Student: The target is aminopyrimidine aminohydrolase from Helicobacter pylori: MFLLEYAKVFALGVVKAYDEIVMREFSNAIQDILNNEMSIHNHYIRELQITQTELQNAHPTLANKSYTSYMLAEGIKGSIKEVTAAVLACGWSYLVIAQNLSQIPNALEHAFYGHWIKGYSSKEFQACVSWNINLLDSLTHASSKQEIEKLKDIFITTSKYEYMFWDMAYQKN

The starting minibinder is: MKFSKILESKLDTQFKKEFRAKAAEAASDDGDGDDDEDEPKKFIKIIRDAQELWYDFVEDVFDDDDDD

Tutor: Every structure and binding change here comes from a computational model, not from measurement.

Student: Does predicted binding rise after S4T, R20N and K41E in the binder?

Tutor: No, it stays about flat. Thr4 keeps a hydrogen bond to target Asp137 and adds contact with Ile133, but the binder's nearby backbone bonds to Asp137 disappear. Asn20 gives up arginine's bonds to target Asn100 and Gln103, while Glu41 gains one to Asn173. These trades may cancel. The starting design remains the template.

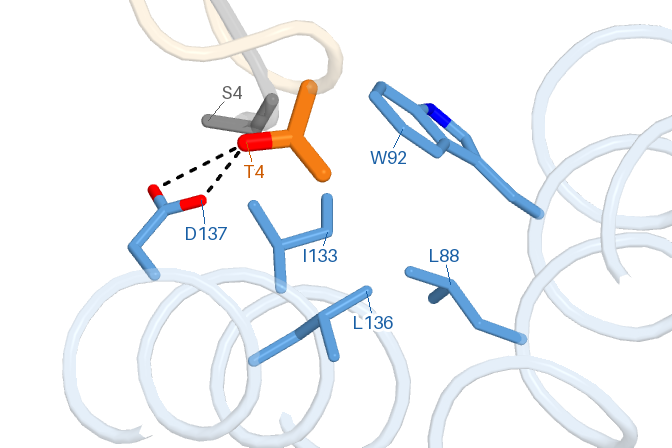
S4T near target Trp92, Ile133 and Asp137, with the old side chain gray, the new one orange and target residues blue. The close-ups each come from a single predicted structure, whose polar contacts are dashed; only those that persist from model to model count as bonds in the text.

Student: Suppose we swap in P40W and Y55Q. Would that be an upgrade?

Tutor: No, the prediction is more of a wash. Trp40 keeps proline's contacts with target Leu48 and Phe112 and also reaches Tyr44. Gln55 trades target Ile156 for Tyr163, staying against Ser159 and Lys160. Both sites seem accommodating, but the template is unchanged.

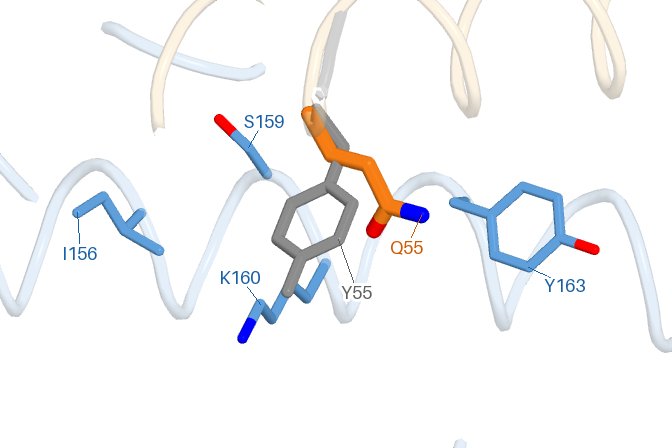
Y55Q beside target Ile156, Ser159, Lys160 and Tyr163.

Student: How does predicted affinity change with F3Q, E8K and L11Q?

Tutor: It falls sharply. Binder Phe3 nestles among target Leu136, Ile148, Leu151 and Lys152, whereas Gln3 only grazes the last two. Lys8 loosens contact with target Trp92, though Gln11 gains a hydrogen bond there. Putting a polar amide on a greasy patch is the likely cost, but F3Q isn't tested alone.

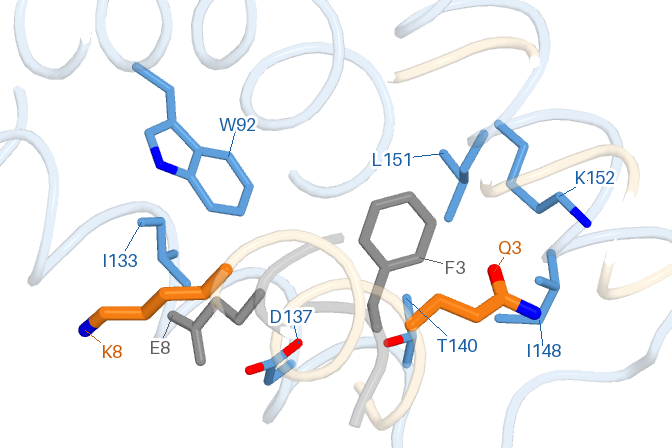
F3Q and E8K with target Trp92, Ile148, Leu151 and Lys152.

Student: Do R20Y and F43L impair binding?

Tutor: No, predicted binding is left intact. Tyr20 bonds to the backbone of target Asn100, replacing arginine's bonds. Leu43 loses target Trp116 and Trp166 but keeps Phe112 and Tyr113 and adds Tyr44, so a smaller hydrophobic residue appears adequate. Neither substitution is carried forward.

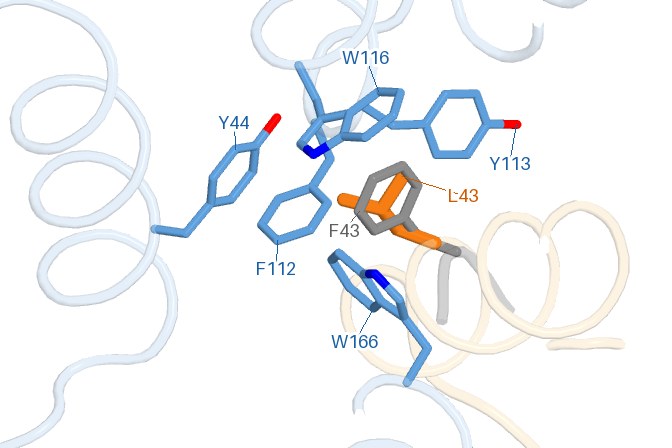
F43L among target Tyr44, Phe112, Tyr113, Trp116 and Trp166.

Student: Assess whether E39D and R48T damage binding.

Tutor: They don't; computed binding is stable. Binder residue 39 only brushes the target either way. Thr48 loses arginine's salt bridge to target Asp167 and its contact with Tyr170, but hydrogen-bonds to the backbone of Trp166. The salt bridge therefore looks replaceable, though the template keeps it.

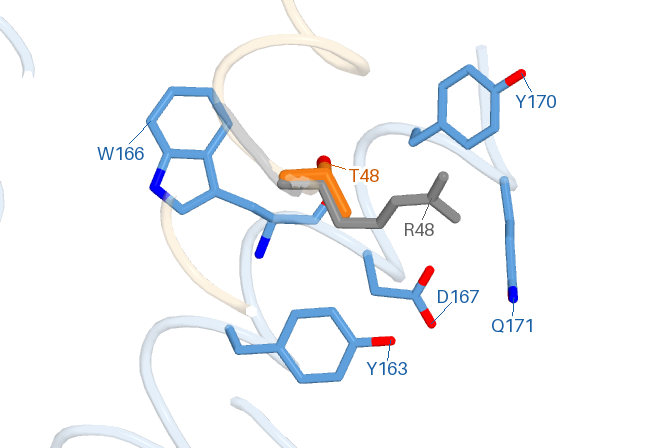
R48T beside target Tyr163, Trp166, Asp167 and Tyr170.

Student: Is binding preserved, improved or reduced following F19I and R48F?

Tutor: Reduced, the model predicts. Binder Phe19 spans target Ile97, Asn100 and Leu101, while the smaller Ile19 reaches only Asn100. Phe48 keeps arginine's neighbors but offers neither a salt bridge nor a side-chain hydrogen bond. Either loss could be responsible.

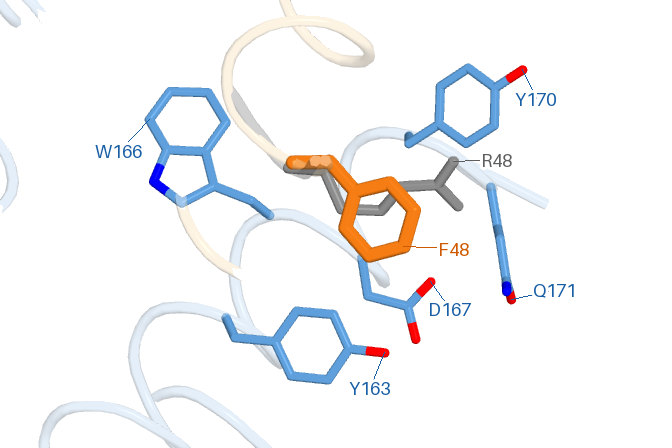
R48F against target Tyr163, Trp166, Asp167 and Tyr170.

Student: Does binding rise after F43L and Y55R?

Tutor: No, it is predicted to stay level, so the template stands. Leu43 again lies against target Phe112 and Tyr113, this time keeping Trp116. Arg55 loses target Ile156, but binder Glu59 picks up that contact and forms a salt bridge with target Lys160, perhaps compensating.

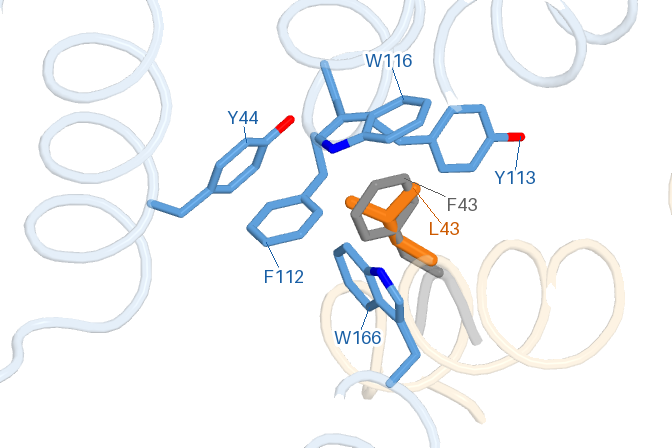
F43L with target Phe112, Tyr113, Trp116 and Trp166.

Student: Would swapping in L11D and I47P be an upgrade?

Tutor: No, a major predicted downgrade. The model can't place this mutant reliably, so its contacts are unknown. In the template, Ile47 rests against target Trp116 and Trp166, and Leu11 skims Trp92. Proline may distort the binder's second helix at a key contact, while aspartate puts charge near an aromatic surface.

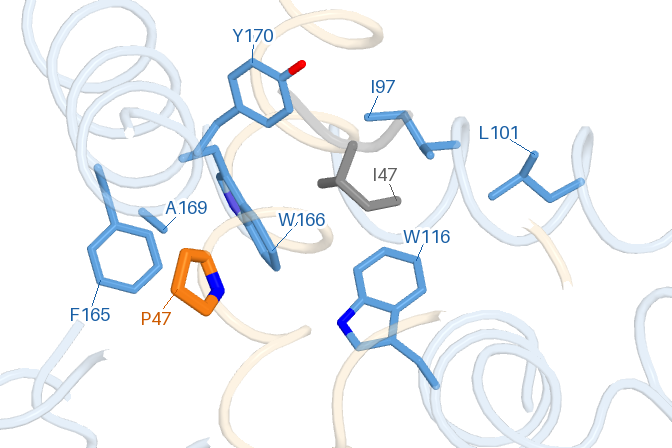
I47P laid onto the template's pose, near target Trp116, Phe165 and Trp166.

Student: Describe the change in predicted affinity from E39H, F62N and D64S.

Tutor: It falls. His39 settles against target Phe112, and binder residue 64 has no lasting contact before or after. Asn62 keeps target Lys152 and Ile156 but loses Phe155. Removing that contact between aromatic residues is the most plausible cause.

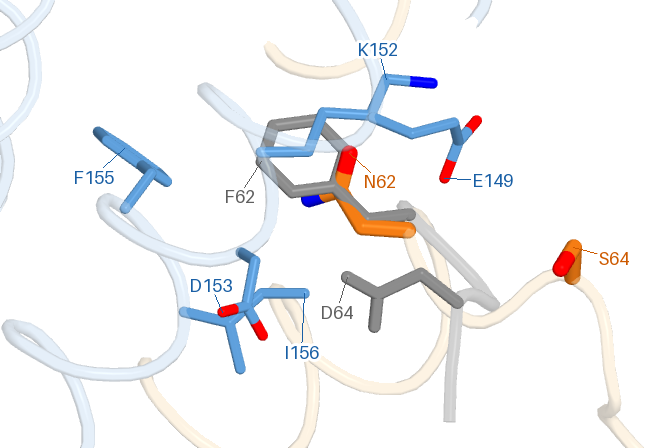
F62N and D64S, with target Lys152, Phe155 and Ile156.

Student: Do K45Y, I47D and Y55F impair binding?

Tutor: Yes, predicted binding is severely impaired, and no trustworthy arrangement of the complex emerges. In the template, Lys45 touches target Tyr170, and Y55F removes only a hydroxyl. I47D is the chief suspect, since burying a charge against the target's tryptophans should be costly, but it isn't isolated.

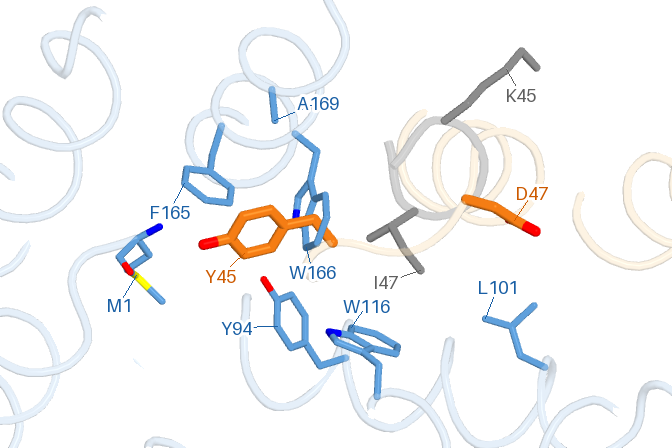
I47D and K45Y laid onto the template's pose, with target Leu101, Trp116 and Trp166.

Student: Do F15A, R48V and D64S damage binding?

Tutor: They do; modelled binding suffers. Ala15 is too short to keep phenylalanine's contacts with target Val96 and Ile97, and binder Phe19 slips off target Leu101. Val48 keeps its neighbors but loses the salt bridge, while Ser64 stays clear of the target. Lost hydrophobic coverage and lost polar bonding may both contribute.

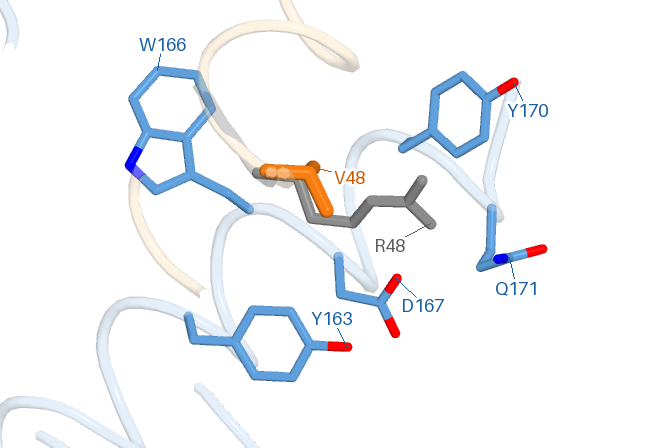
R48V beside target Tyr163, Trp166, Asp167 and Tyr170.

Student: Is binding preserved, improved or reduced with I46P, Q51M and Y55E?

Tutor: Preserved, by prediction, and the template stays. Met51 loses glutamine's hydrogen bond to target Ser93 but gains Tyr94 and Trp166, plausibly an even trade. Glu55 stays against target Ser159 and Lys160. Pro46 touches target Tyr113, where isoleucine had only skimmed Leu101. So this helix can take a proline, suggesting that its position matters.

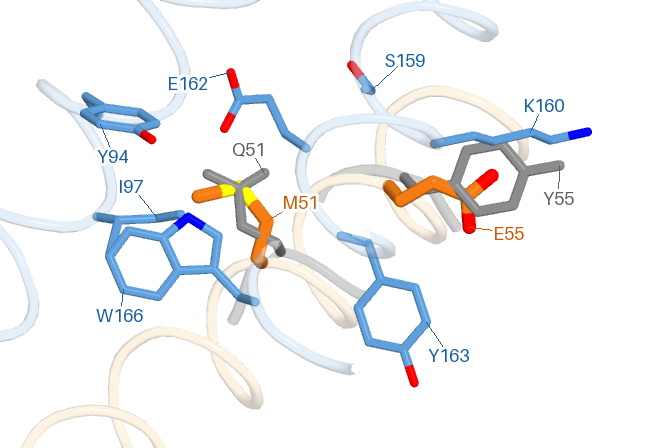
Q51M and Y55E with target Tyr94, Ile97, Lys160, Tyr163 and Trp166.

Student: Does binding rise after R20Y and D64V?

Tutor: No, the prediction stays flat. Tyr20 lies against target Asn100 and hydrogen-bonds to it, losing the bond to Gln103. Val64, like the aspartate, makes no consistent contact. Arginine seems optional at binder position 20, but neither substitution is kept.

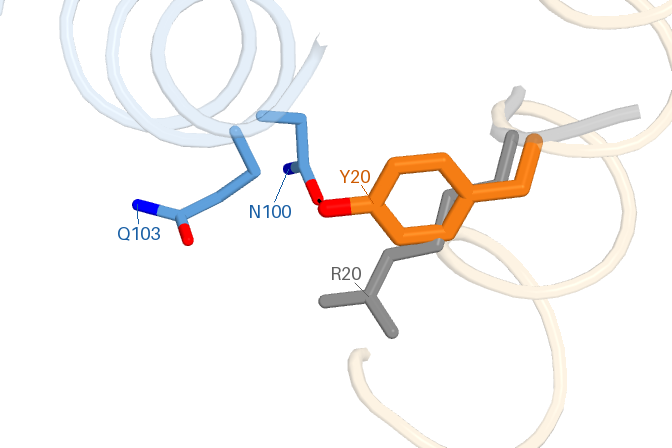
R20Y beside target Asn100 and Gln103.

Student: Suppose we try E39L and D65N. Is that an upgrade?

Tutor: No, another predicted wash. Leu39 sits against target His110 and Phe112, which glutamate only brushed, and binder residue 65 stays off the interface. Closer contact at this edge apparently isn't enough to displace the template.

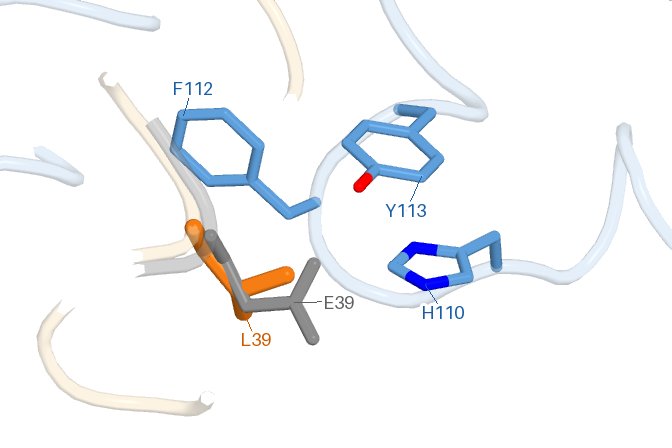
E39L near target His110, Phe112 and Tyr113.

Student: What happens to predicted affinity with E8Q, E39V and I44L?

Tutor: It rises, and this mutant becomes the template. Gln8 keeps its contact with target Trp92 while shedding a charge, and Val39 rests against Phe112. Leu44 retains target Trp166, Ala169 and Tyr170 and adds Asn173. A better fit at 44 or less charge beside aromatic rings could help, but the credit belongs to the set.

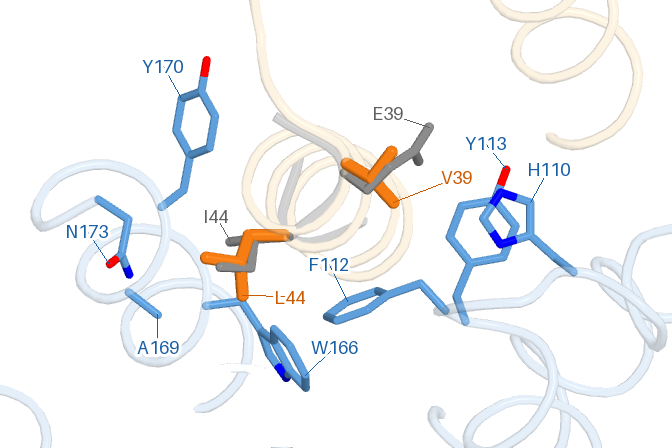
I44L and E39V with target Phe112, Trp166, Ala169, Tyr170 and Asn173.

Student: Do A50S and W54F impair binding of this new template?

Tutor: No, they improve predicted binding, and both join the template. Ser50 touches target Ile97, as alanine did. Phe54 keeps target Trp92, Ser93 and Phe155 but loses Val96 and the hydrogen bond to Ser159, which binder Val58 now touches. The smaller ring may fit more comfortably, though the contacts don't clearly explain the gain.

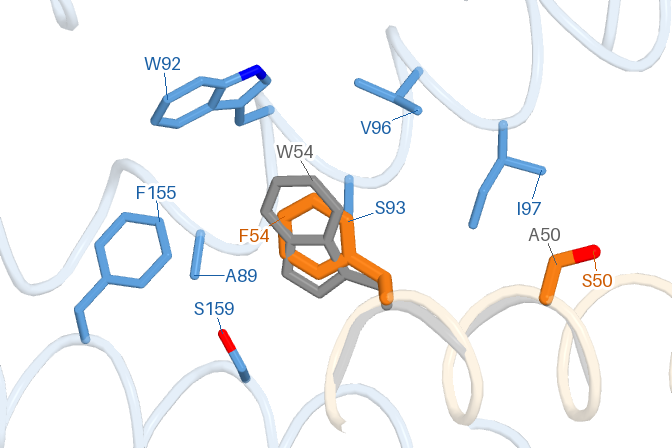
W54F and A50S with target Trp92, Ser93, Ile97, Phe155 and Ser159.

Student: Assess whether K41E, I47L and R48K damage binding.

Tutor: They do; predicted binding suffers. Glu41 loses the hydrogen bond that Lys41 makes in this template to the backbone of target Asn173. Lys48 stays positive yet forms no salt bridge with target Asp167. Leu47 keeps both target tryptophans. The lost polar bonds may explain it, although leucine's different shape could also matter.

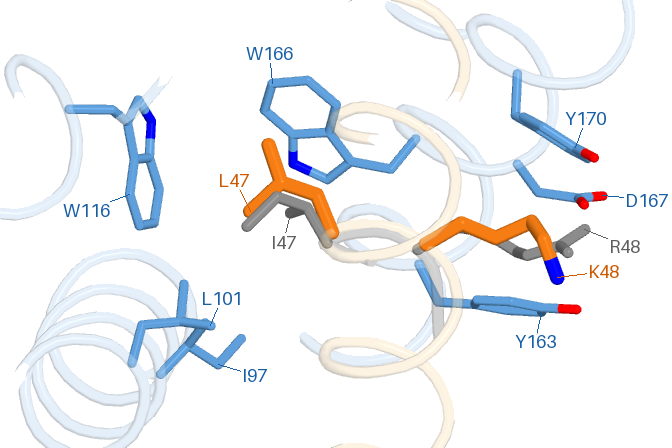
R48K and I47L with target Trp116, Tyr163, Trp166, Asp167 and Tyr170.

Student: Is binding preserved, improved or reduced following S4T and P40A?

Tutor: Reduced, in the prediction. Ala40 keeps target Phe112 but loses Leu48, which both proline and tryptophan reach. Thr4 still bonds to target Asp137, but the backbone bonds from binder residues 3 and 4 vanish, and Phe3 leaves target Leu136. S4T appeared earlier in a neutral mutant, which points tentatively to P40A.

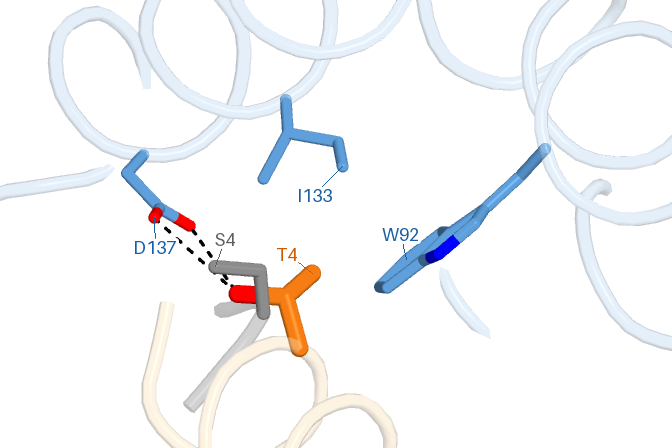
S4T beside target Trp92, Ile133 and Asp137.

Student: Which design is best overall?

Tutor: The template carrying E8Q, E39V, I44L, A50S and W54F, which has a confidently modelled interface and better predicted binding than the start: MKFSKILQSKLDTQFKKEFRAKAAEAASDDGDGDDDEDVPKKFLKIIRDSQELFYDFVEDVFDDDDDD

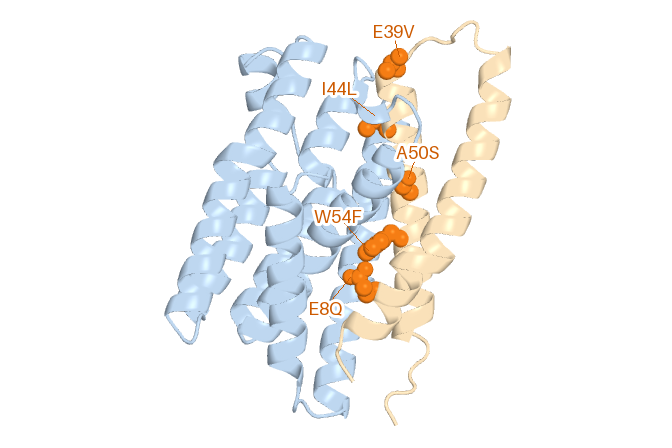
The final complex, with the target pale blue, the binder pale orange and side chains that differ from the start as orange spheres.

Student: What does this target want from a binder?

Tutor: The predictions favor broad hydrophobic coverage, though substitutions always come in groups, so each assignment is an inference. Binder Phe3 covers the target's Leu136, Ile148 and Leu151. Binder Phe15 and Phe19 cover the stretch from target Val96 to Leu101, while Phe54 and Phe62 meet target Phe155. Binder Leu44 and Ile47 lie against target Trp166, and position 43 takes phenylalanine or leucine.

The favored polar contacts are binder Ser4 with target Asp137, Lys41 with Asn173, and Arg48 with Asp167, although threonine with its own hydrogen bond is tolerated at 48. Binder positions 20, 39 and 55 accept varied side chains.

The predictions argue against shrinking the phenylalanines at 15 and 19, making 3 or 62 polar, or trimming 40 to alanine. Above all, they disfavor proline or aspartate at 47, facing the target's tryptophans.